Mutating a minibinder against a predicted transcriptional regulator

The binder covers a long, mostly helical surface on its target, a predicted transcriptional regulator or possibly one domain of it. Leucines, isoleucines and valines lie there among small polar side chains and charged groups. The 84-residue minibinder meets this surface mainly through its first and third helices.

Target sequence: MSSRKIKNVDLFNDALISERRKQTILTSALLENLANIIIARALCVKESVELLRQESDKIQNQINQ

Starting binder sequence: SINKEDLEELIYELYKFVNLQTPLIVGEDDEEEAKEEVAEAVEEVAAGVKDESDVPEVIKEVPKKVIKIFERHLAKAEAKSKKD

A model of the two together, with the target as the first chain:
Amino acid sequence: MSSRKIKNVDLFNDALISERRKQTILTSALLENLANIIIARALCVKESVELLRQESDKIQNQINQ
Amino acid sequence: SINKEDLEELIYELYKFVNLQTPLIVGEDDEEEAKEEVAEAVEEVAAGVKDESDVPEVIKEVPKKVIKIFERHLAKAEAKSKKD
Repeated sequence: MSSRKIKNVDLFNDALISERRKQTILTSALLENLANIIIARALCVKESVELLRQESDKIQNQINQ
Repeated sequence: SINKEDLEELIYELYKFVNLQTPLIVGEDDEEEAKEEVAEAVEEVAAGVKDESDVPEVIKEVPKKVIKIFERHLAKAEAKSKKD
């Protein structure tokens, strides 16, 4: 008497949304950390550009794995 | 006193950085809408920059606006799943 098989589509969709929520939380933490680094280190415009470029490259490499 | 070209490059890199995150979080259906919202947020923050002393505060604002955009789209996706 289990509805597990009948509801697999709903559970799969819920799992996808839960995973995206986790990714949003992780991405939000990364964005907060970058902002804190820029402010705490008083990075000038050129230094801030380089930091963003470096972090963008890291993210792009992880996506391409 | 701030170099306009350097400021434009910073704003462009903020935009590019956020656009790399958008597909990971919102998915294909809402991706273009989210990218447009991000572009508007970045332009709004950019309008506030007058010199180098404004840069730290402005840079702090972009991530806050972007996080709100992502959370809104995620909440929309969650509501759609529960409805179906």

Every structure and binding verdict here comes from computation, not from experiment. Each step mutates the binder and is compared with the parent sequence, the best design up to that point. Mutations carry forward only where stated.

1. What happens when leucine 14 goes to arginine and isoleucine 25 to leucine, both in helix 1? Result: Predicted affinity falls sharply. In the parent sequence, Leu14 rests on target Leu52, and Ile25 on target Gln23, Thr24 and Thr27. The variant cannot be placed reliably. A charge beside a hydrophobic leucine is a plausible cause, though the two mutations are not separated.

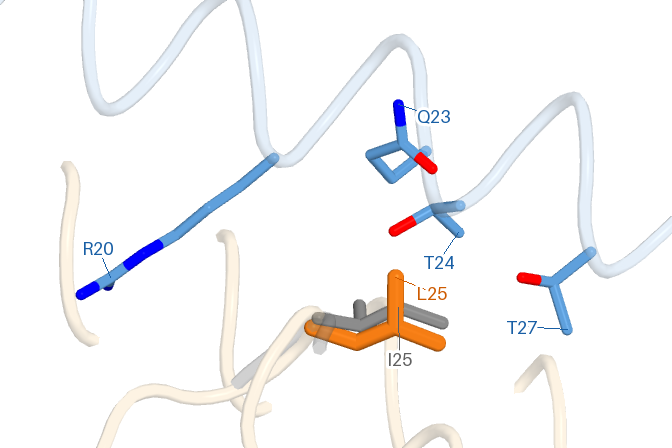
Isoleucine 25 to leucine, with the old side chain gray, the new one orange, and target Arg20, Gln23, Thr24 and Thr27 blue. In every panel, a dashed line is a polar contact in that particular model; the text goes by what most predictions agree on, which may be fewer bonds.

2. How does the binder fare with glutamate 13 to glutamine in helix 1 and glutamate 57 to aspartate in helix 3? Result: It is predicted to bind far worse. Glu13 lies against target Leu52 and forms a salt bridge with target Arg53, whereas Glu57 has no lasting contact. No dependable complex emerges, perhaps because glutamine keeps the shape of glutamate but lacks its charge.

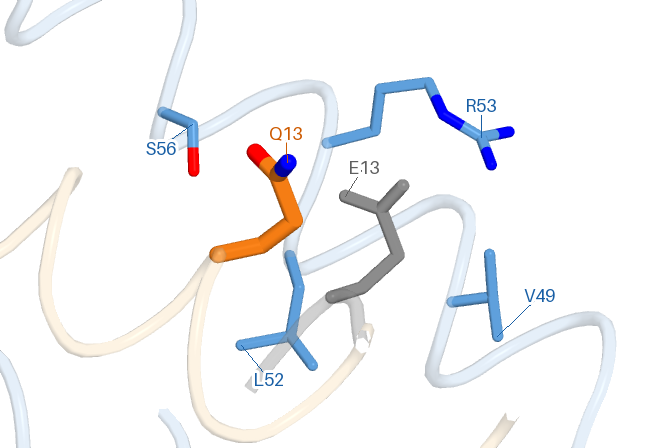
Glutamate 13 to glutamine, overlaid on the earlier pose, near target Val49, Leu52, Arg53 and Ser56.

3. What follows from aspartate 6 to lysine and phenylalanine 17 to valine, both in helix 1? Result: The pair is predicted to impair binding severely. Asp6 touches target Val45 and Lys46, while Phe17 spans a target patch including Leu30, Leu31, Leu34 and Leu52. The variant's position is uncertain. Lysine may repel target Lys46, and valine, short and branched near the backbone, may suit both patch and helix poorly.

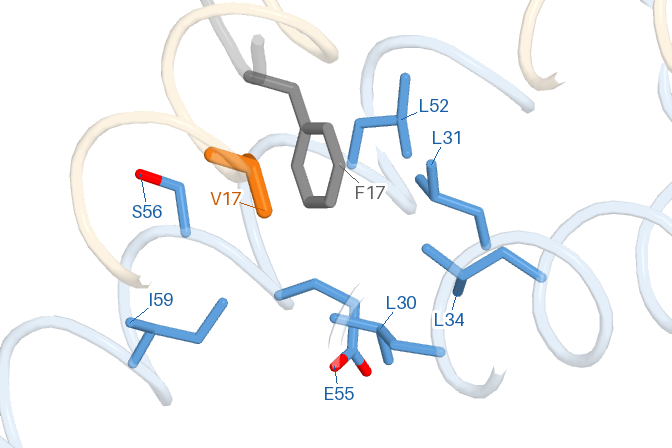
Phenylalanine 17 to valine among target Leu30, Leu31, Leu34, Leu52 and Ile59.

4. Where do aspartate 6 to isoleucine and leucine 20 to threonine, both in helix 1, leave the design? Result: It comes out far behind in the prediction. The parent sequence sets Asp6 against target Val45 and Lys46, and Leu20 against target Ser56; the variant finds no convincing placement. Losing a negative charge near lysine or shortening residue 20 could each contribute.

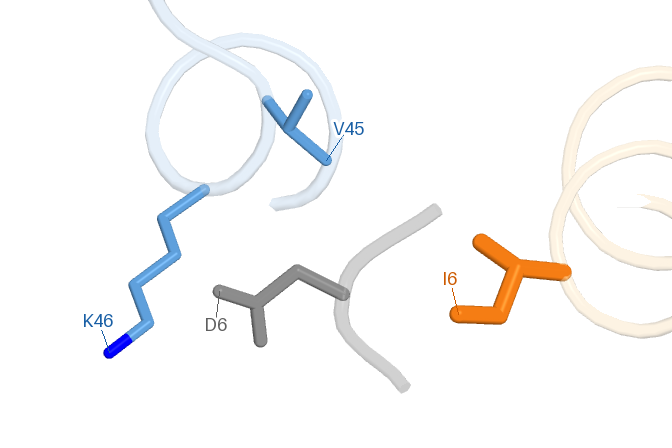
Aspartate 6 to isoleucine, overlaid on the earlier pose, beside target Val45 and Lys46.

5. What is the effect of glycine 27 to proline, in a loop? Result: Predicted affinity rises, and Pro27 joins the parent sequence. Gly27 only grazes target Arg20 and proline makes no persistent contact, so the contacts do not explain the gain. Proline restricts backbone motion and may steady the loop.

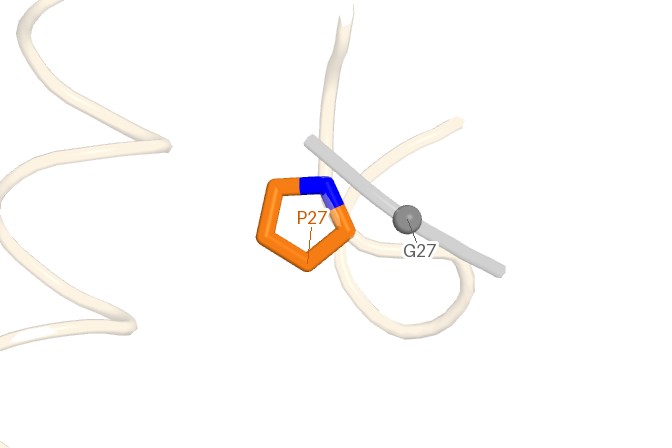
Glycine 27 to proline, with the old binder overlaid on the new pose and no target residue near enough to draw.

6. How do glutamate 52 to phenylalanine and isoleucine 59 to tryptophan, both in helix 3, affect the design? Result: They are predicted to diminish binding greatly. Binder Glu52 meets target Cys44 and Val45, and binder Ile59 meets target Leu31 and Ile38. The large rings may crowd these sites, although there is no trustworthy model of the variant to confirm it.

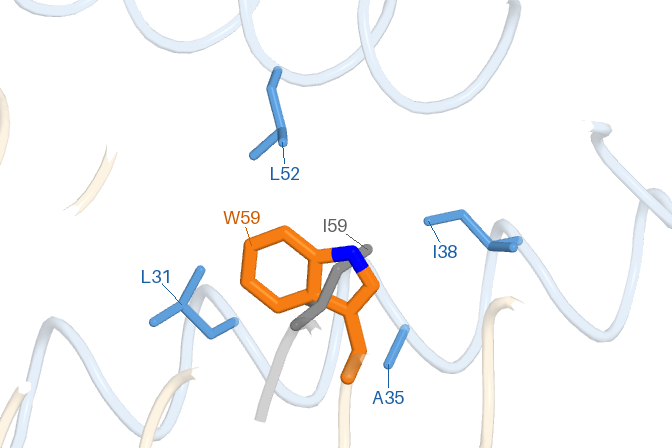
Isoleucine 59 to tryptophan, overlaid on the earlier pose, near target Leu31, Ala35, Ile38 and Leu52.

7. What comes of leucine 20 to valine in helix 1 with lysine 82 to arginine in helix 3? Result: The variant is predicted to bind much worse. Binder residue 20 shifts from target Ser56 to target Ile59 and Gln60, while residue 82 has no steady contact in either form. Binder Phe17 gains target Ser56 and binder Leu24 gains target Ile63, so the contacts offer no simple explanation. Valine's weaker preference for helices may matter.

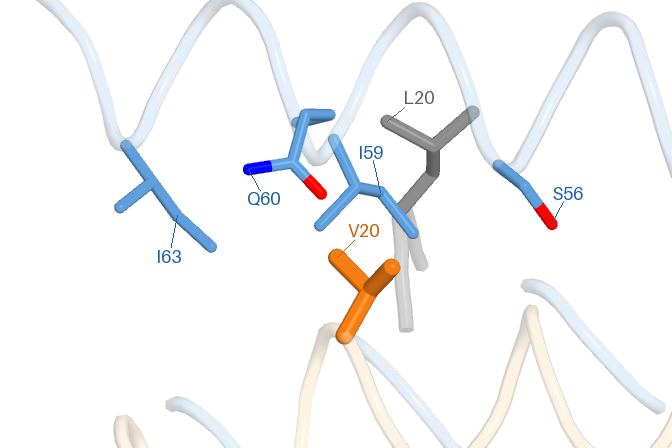
Leucine 20 to valine, with the old binder overlaid on the new pose, near target Ser56, Ile59, Gln60 and Ile63.

8. What does leucine 10 to isoleucine do in helix 1? Result: Predicted affinity falls steeply. The side chain keeps target Val49 but trades target Ser48 for Val45. Binder Asp6 loses target Lys46 and binder Gln21 loses target Ile59, although the backbone of binder Ile25 gains a hydrogen bond to target Arg20. The two side chains are isomers, so the position of the branch appears to matter, perhaps by shifting how the helix sits.

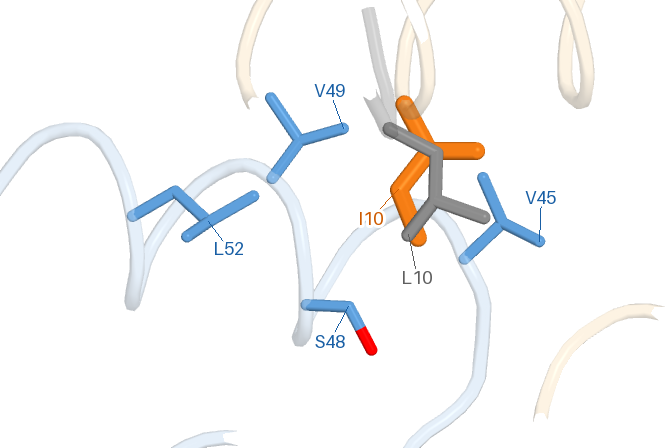
Leucine 10 to isoleucine, with the old binder overlaid on the new pose, near target Val45, Ser48, Val49 and Leu52.

9. How does the design respond to glutamate 9 to alanine in helix 1 and glutamate 52 to threonine in helix 3? Result: It comes out far behind in the prediction. Glu9 lies on target Val49 and pairs with target Arg53, while Glu52 touches target Cys44 and Val45. The variant has no well-defined placement. Alanine cannot form the salt bridge, which may account for part of the loss.

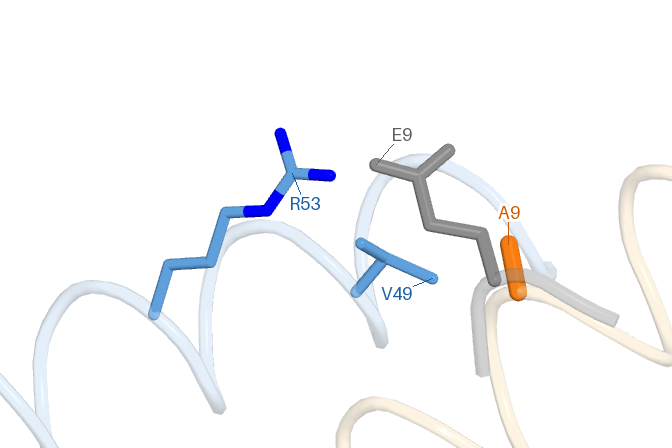
Glutamate 9 to alanine beside target Val49 and Arg53.

10. What if aspartate 6 goes to glutamate in helix 1 and lysine 60 to tyrosine in helix 3? Result: These mutations are predicted to impair binding heavily. Asp6 contacts target Val45 and Lys46, and Lys60 contacts target Glu32 and Ala35. The new arrangement is unresolved. Tyrosine removes a positive charge near a glutamate and adds bulk, but the longer residue 6 could also be responsible.

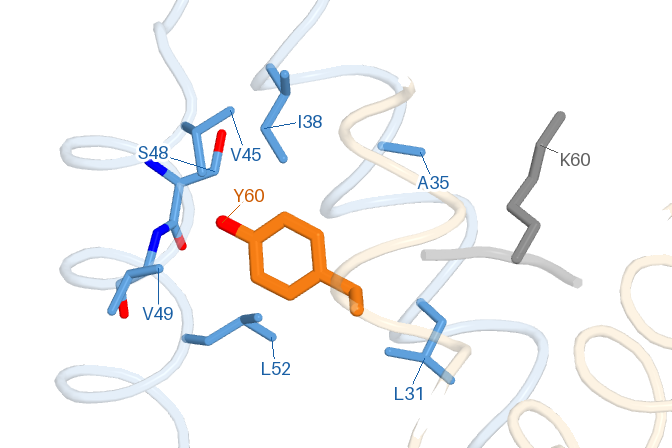
Lysine 60 to tyrosine, overlaid on the earlier pose, with target residues including Leu31, Ala35 and Ile38.

11. What is the outcome of leucine 7 to methionine and phenylalanine 17 to serine, both in helix 1? Result: The design is predicted to bind worse. Residue 7 loses a faint contact with target Val45. Ser17 forms a hydrogen bond to target Ser56 but gives up the ring's packing against target Leu30, Leu31, Leu34, Glu55 and Ile59. That loss probably outweighs gains elsewhere, such as a hydrogen bond from binder Lys60 to target Asn36.

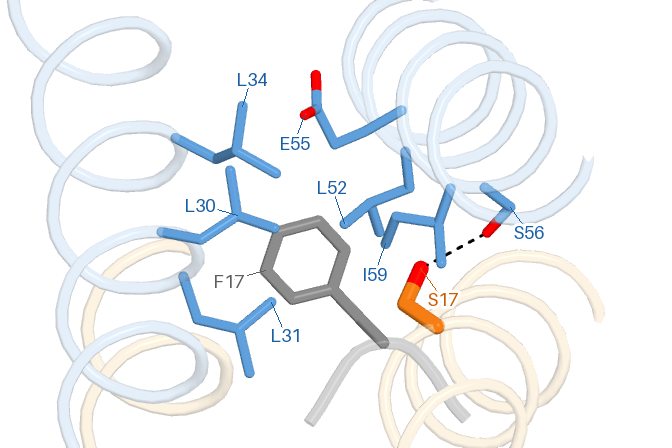
Phenylalanine 17 to serine among target Leu30, Leu31, Leu34, Ser56 and Ile59.

12. How do leucine 10 to isoleucine and threonine 22 to tyrosine act together in helix 1? Result: Predicted affinity falls a long way. Leu10 sits on target Ser48 and Val49, and Thr22 forms hydrogen bonds to target Thr27 and the backbone of target Gln23. No reliable complex is found. Ile10 alone is costly in step 8, so the tyrosine's share is unknown.

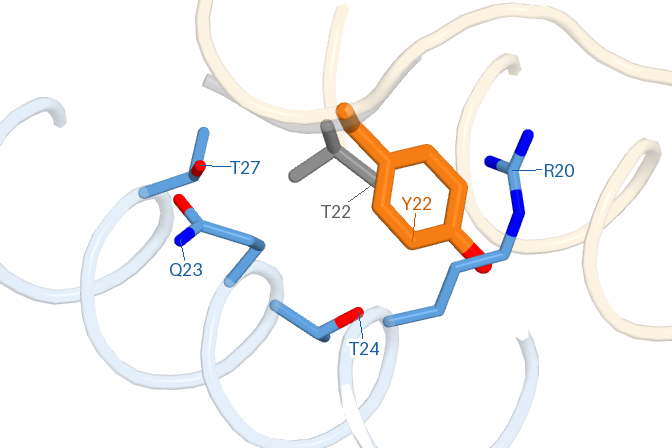
Threonine 22 to tyrosine near target Arg20, Gln23, Thr24 and Thr27.

13. What happens with phenylalanine 17 to leucine in helix 1 and proline 56 to asparagine in helix 3? Result: The pair is predicted to improve binding, and both carry forward. Leu17 covers less than the ring, touching target Leu31, Glu55 and Ser56, while Asn56 keeps the proline's contact with target Ile39. Among other shifts, target Leu31 gains binder Val18 and loses binder Ile59. Leucine may let its neighbours settle differently, or removing proline may ease helix 3; neither mutation is tested alone.

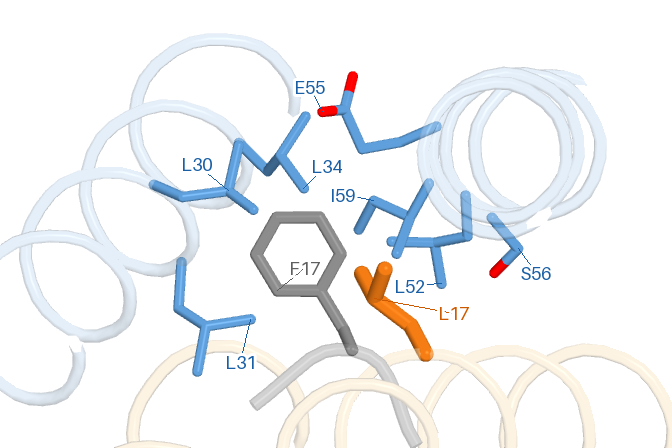
Phenylalanine 17 to leucine among target Leu30, Leu31, Leu34, Glu55 and Ser56.

14. Where do lysine 16 to arginine in helix 1 and isoleucine 59 to valine in helix 3 take the design? Result: It comes out ahead in the prediction and becomes the parent sequence. Lys16 only brushes target Ser56, whereas Arg16 rests against it and forms a salt bridge with target Asp57. Val59 retains target Ala35 and Ile38, and binder Ile25 loses target Thr27. The new charge pair is a plausible source of the gain, though valine may contribute.

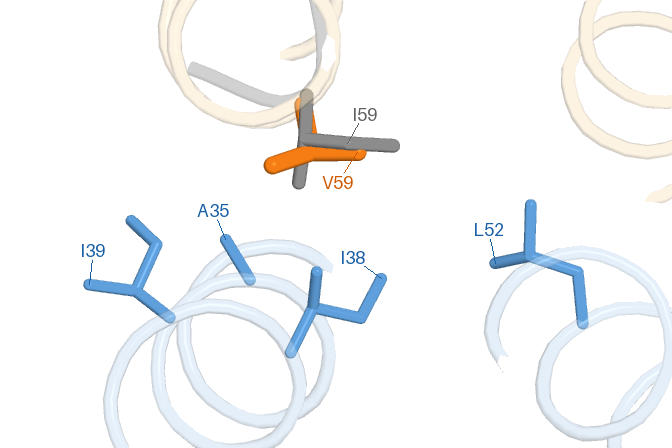
Isoleucine 59 to valine near target Ala35, Ile38, Ile39 and Leu52.

15. What follows from leucine 14 to phenylalanine in helix 1 and valine 55 to methionine in helix 3? Result: Predicted affinity is about level, and neither mutation is kept. Residue 14 still meets target Leu52, and residue 55 target Val45. Binder Ile67 gains target Thr27 as binder Leu17 loses target Leu31. The larger hydrophobic groups seem tolerated together, without net benefit.

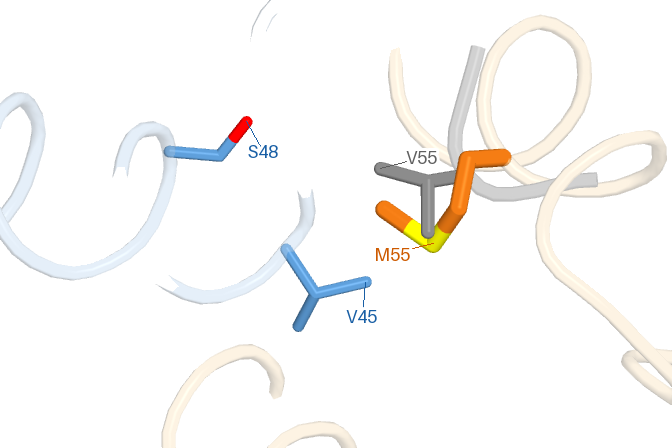
Valine 55 to methionine beside target Val45 and Ser48.

16. How does the binder fare with leucine 20 to alanine and isoleucine 25 to leucine in helix 1? Result: It is predicted to bind far worse. Leu20 reaches target Ser56 and Ile59, but alanine holds neither. Leu25 keeps target Gln23 and Thr24 and adds Thr27, and helix 3 gains contacts with target Asp14 and Ile17. Lost packing at binder position 20 seems the likelier cause, though Leu25 also features in the setback of step 1.

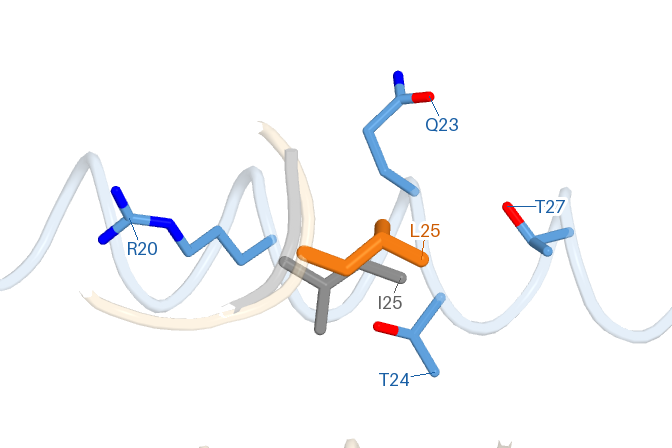
Isoleucine 25 to leucine near target Arg20, Gln23, Thr24 and Thr27.

17. What does phenylalanine 70 to histidine do in helix 3? Result: It is predicted to diminish binding. Phe70 skims target Thr24 and Thr27, and His70 only skims target Arg20. Despite some new contacts elsewhere, binder Ile25 loses target Gln23 and Thr24, and binder Lys60 loses target Ile39. The hydrophobic ring may therefore support the interface indirectly.

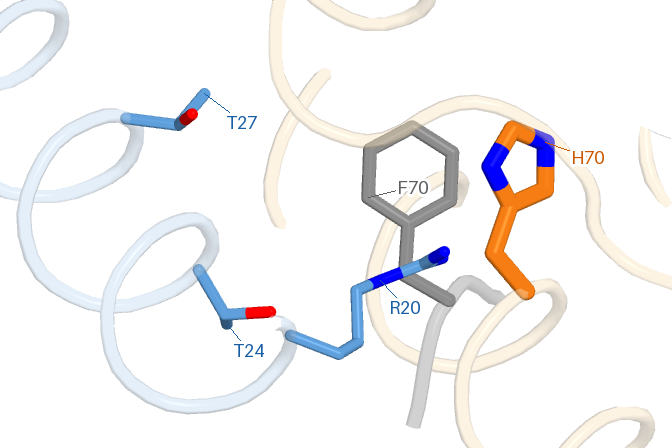
Phenylalanine 70 to histidine near target Arg20, Thr24 and Thr27.

18. What comes of pairing leucine 14 to phenylalanine with leucine 20 to alanine in helix 1? Result: Predicted affinity falls sharply. Phe14 keeps target Leu52 and adds Leu31, but Ala20 loses target Ser56 and Ile59. Binder Arg16 also leaves target Asp57 and approaches the like charge of target Arg53. Read with steps 15 and 16, this points toward the alanine.

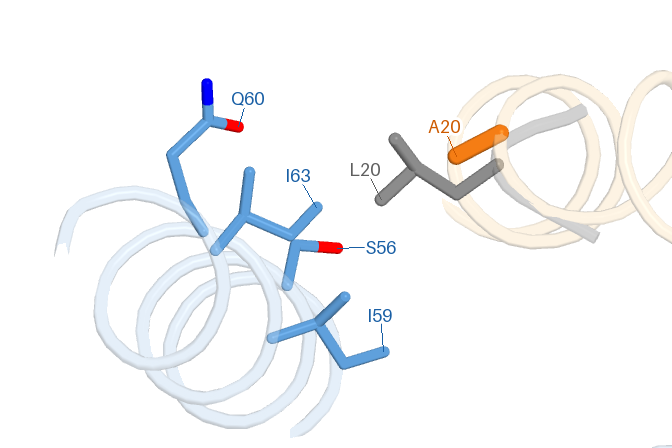
Leucine 20 to alanine near target Ser56, Ile59, Gln60 and Ile63.

The best design overall comes from step 14 and is predicted to bind far better than the start, with a confidently modelled interface. It carries lysine 16 to arginine, phenylalanine 17 to leucine, glycine 27 to proline, proline 56 to asparagine and isoleucine 59 to valine.

Final binder sequence: SINKEDLEELIYELYRLVNLQTPLIVPEDDEEEAKEEVAEAVEEVAAGVKDESDVNEVVKEVPKKVIKIFERHLAKAEAKSKKD

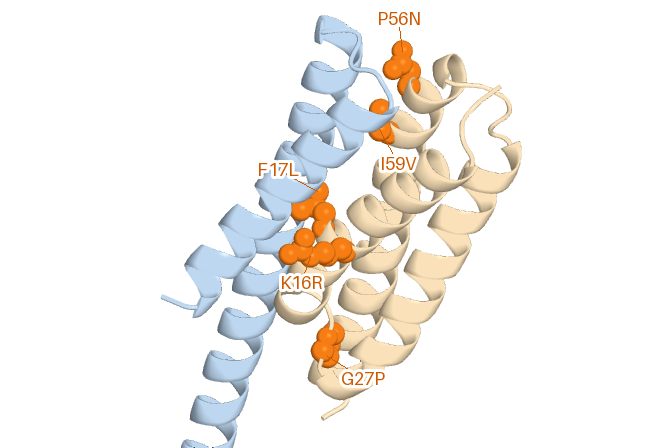
The final complex, with the target pale blue, the binder pale orange, and side chains that differ from the start as orange spheres.

Against this target, the predictions favor a row of leucines on binder helix 1: Leu10 on target Ser48 and Val49, Leu14 on target Leu52, Leu17 on target Leu31, and Leu20 on target Ser56 and Ile59. Complementary charges accompany that row, with binder Glu9 and Glu13 facing target Arg53, and binder Arg16 facing target Asp57. In helix 3, the favored design has a modest aliphatic side chain at 59 against target Ala35 and Ile38, asparagine at 56 against target Ile39, and phenylalanine at 70. Proline is preferred to glycine at binder loop position 27.

The clearest things to avoid in the binder are isoleucine at 10 and histidine at 70, each tested alone. Paired mutations also argue, less directly, against shortening residue 20, placing serine or valine at 17, removing the charges at 9 and 13, putting arginine at 14, replacing Asp6, or adding large rings at 52 and 59.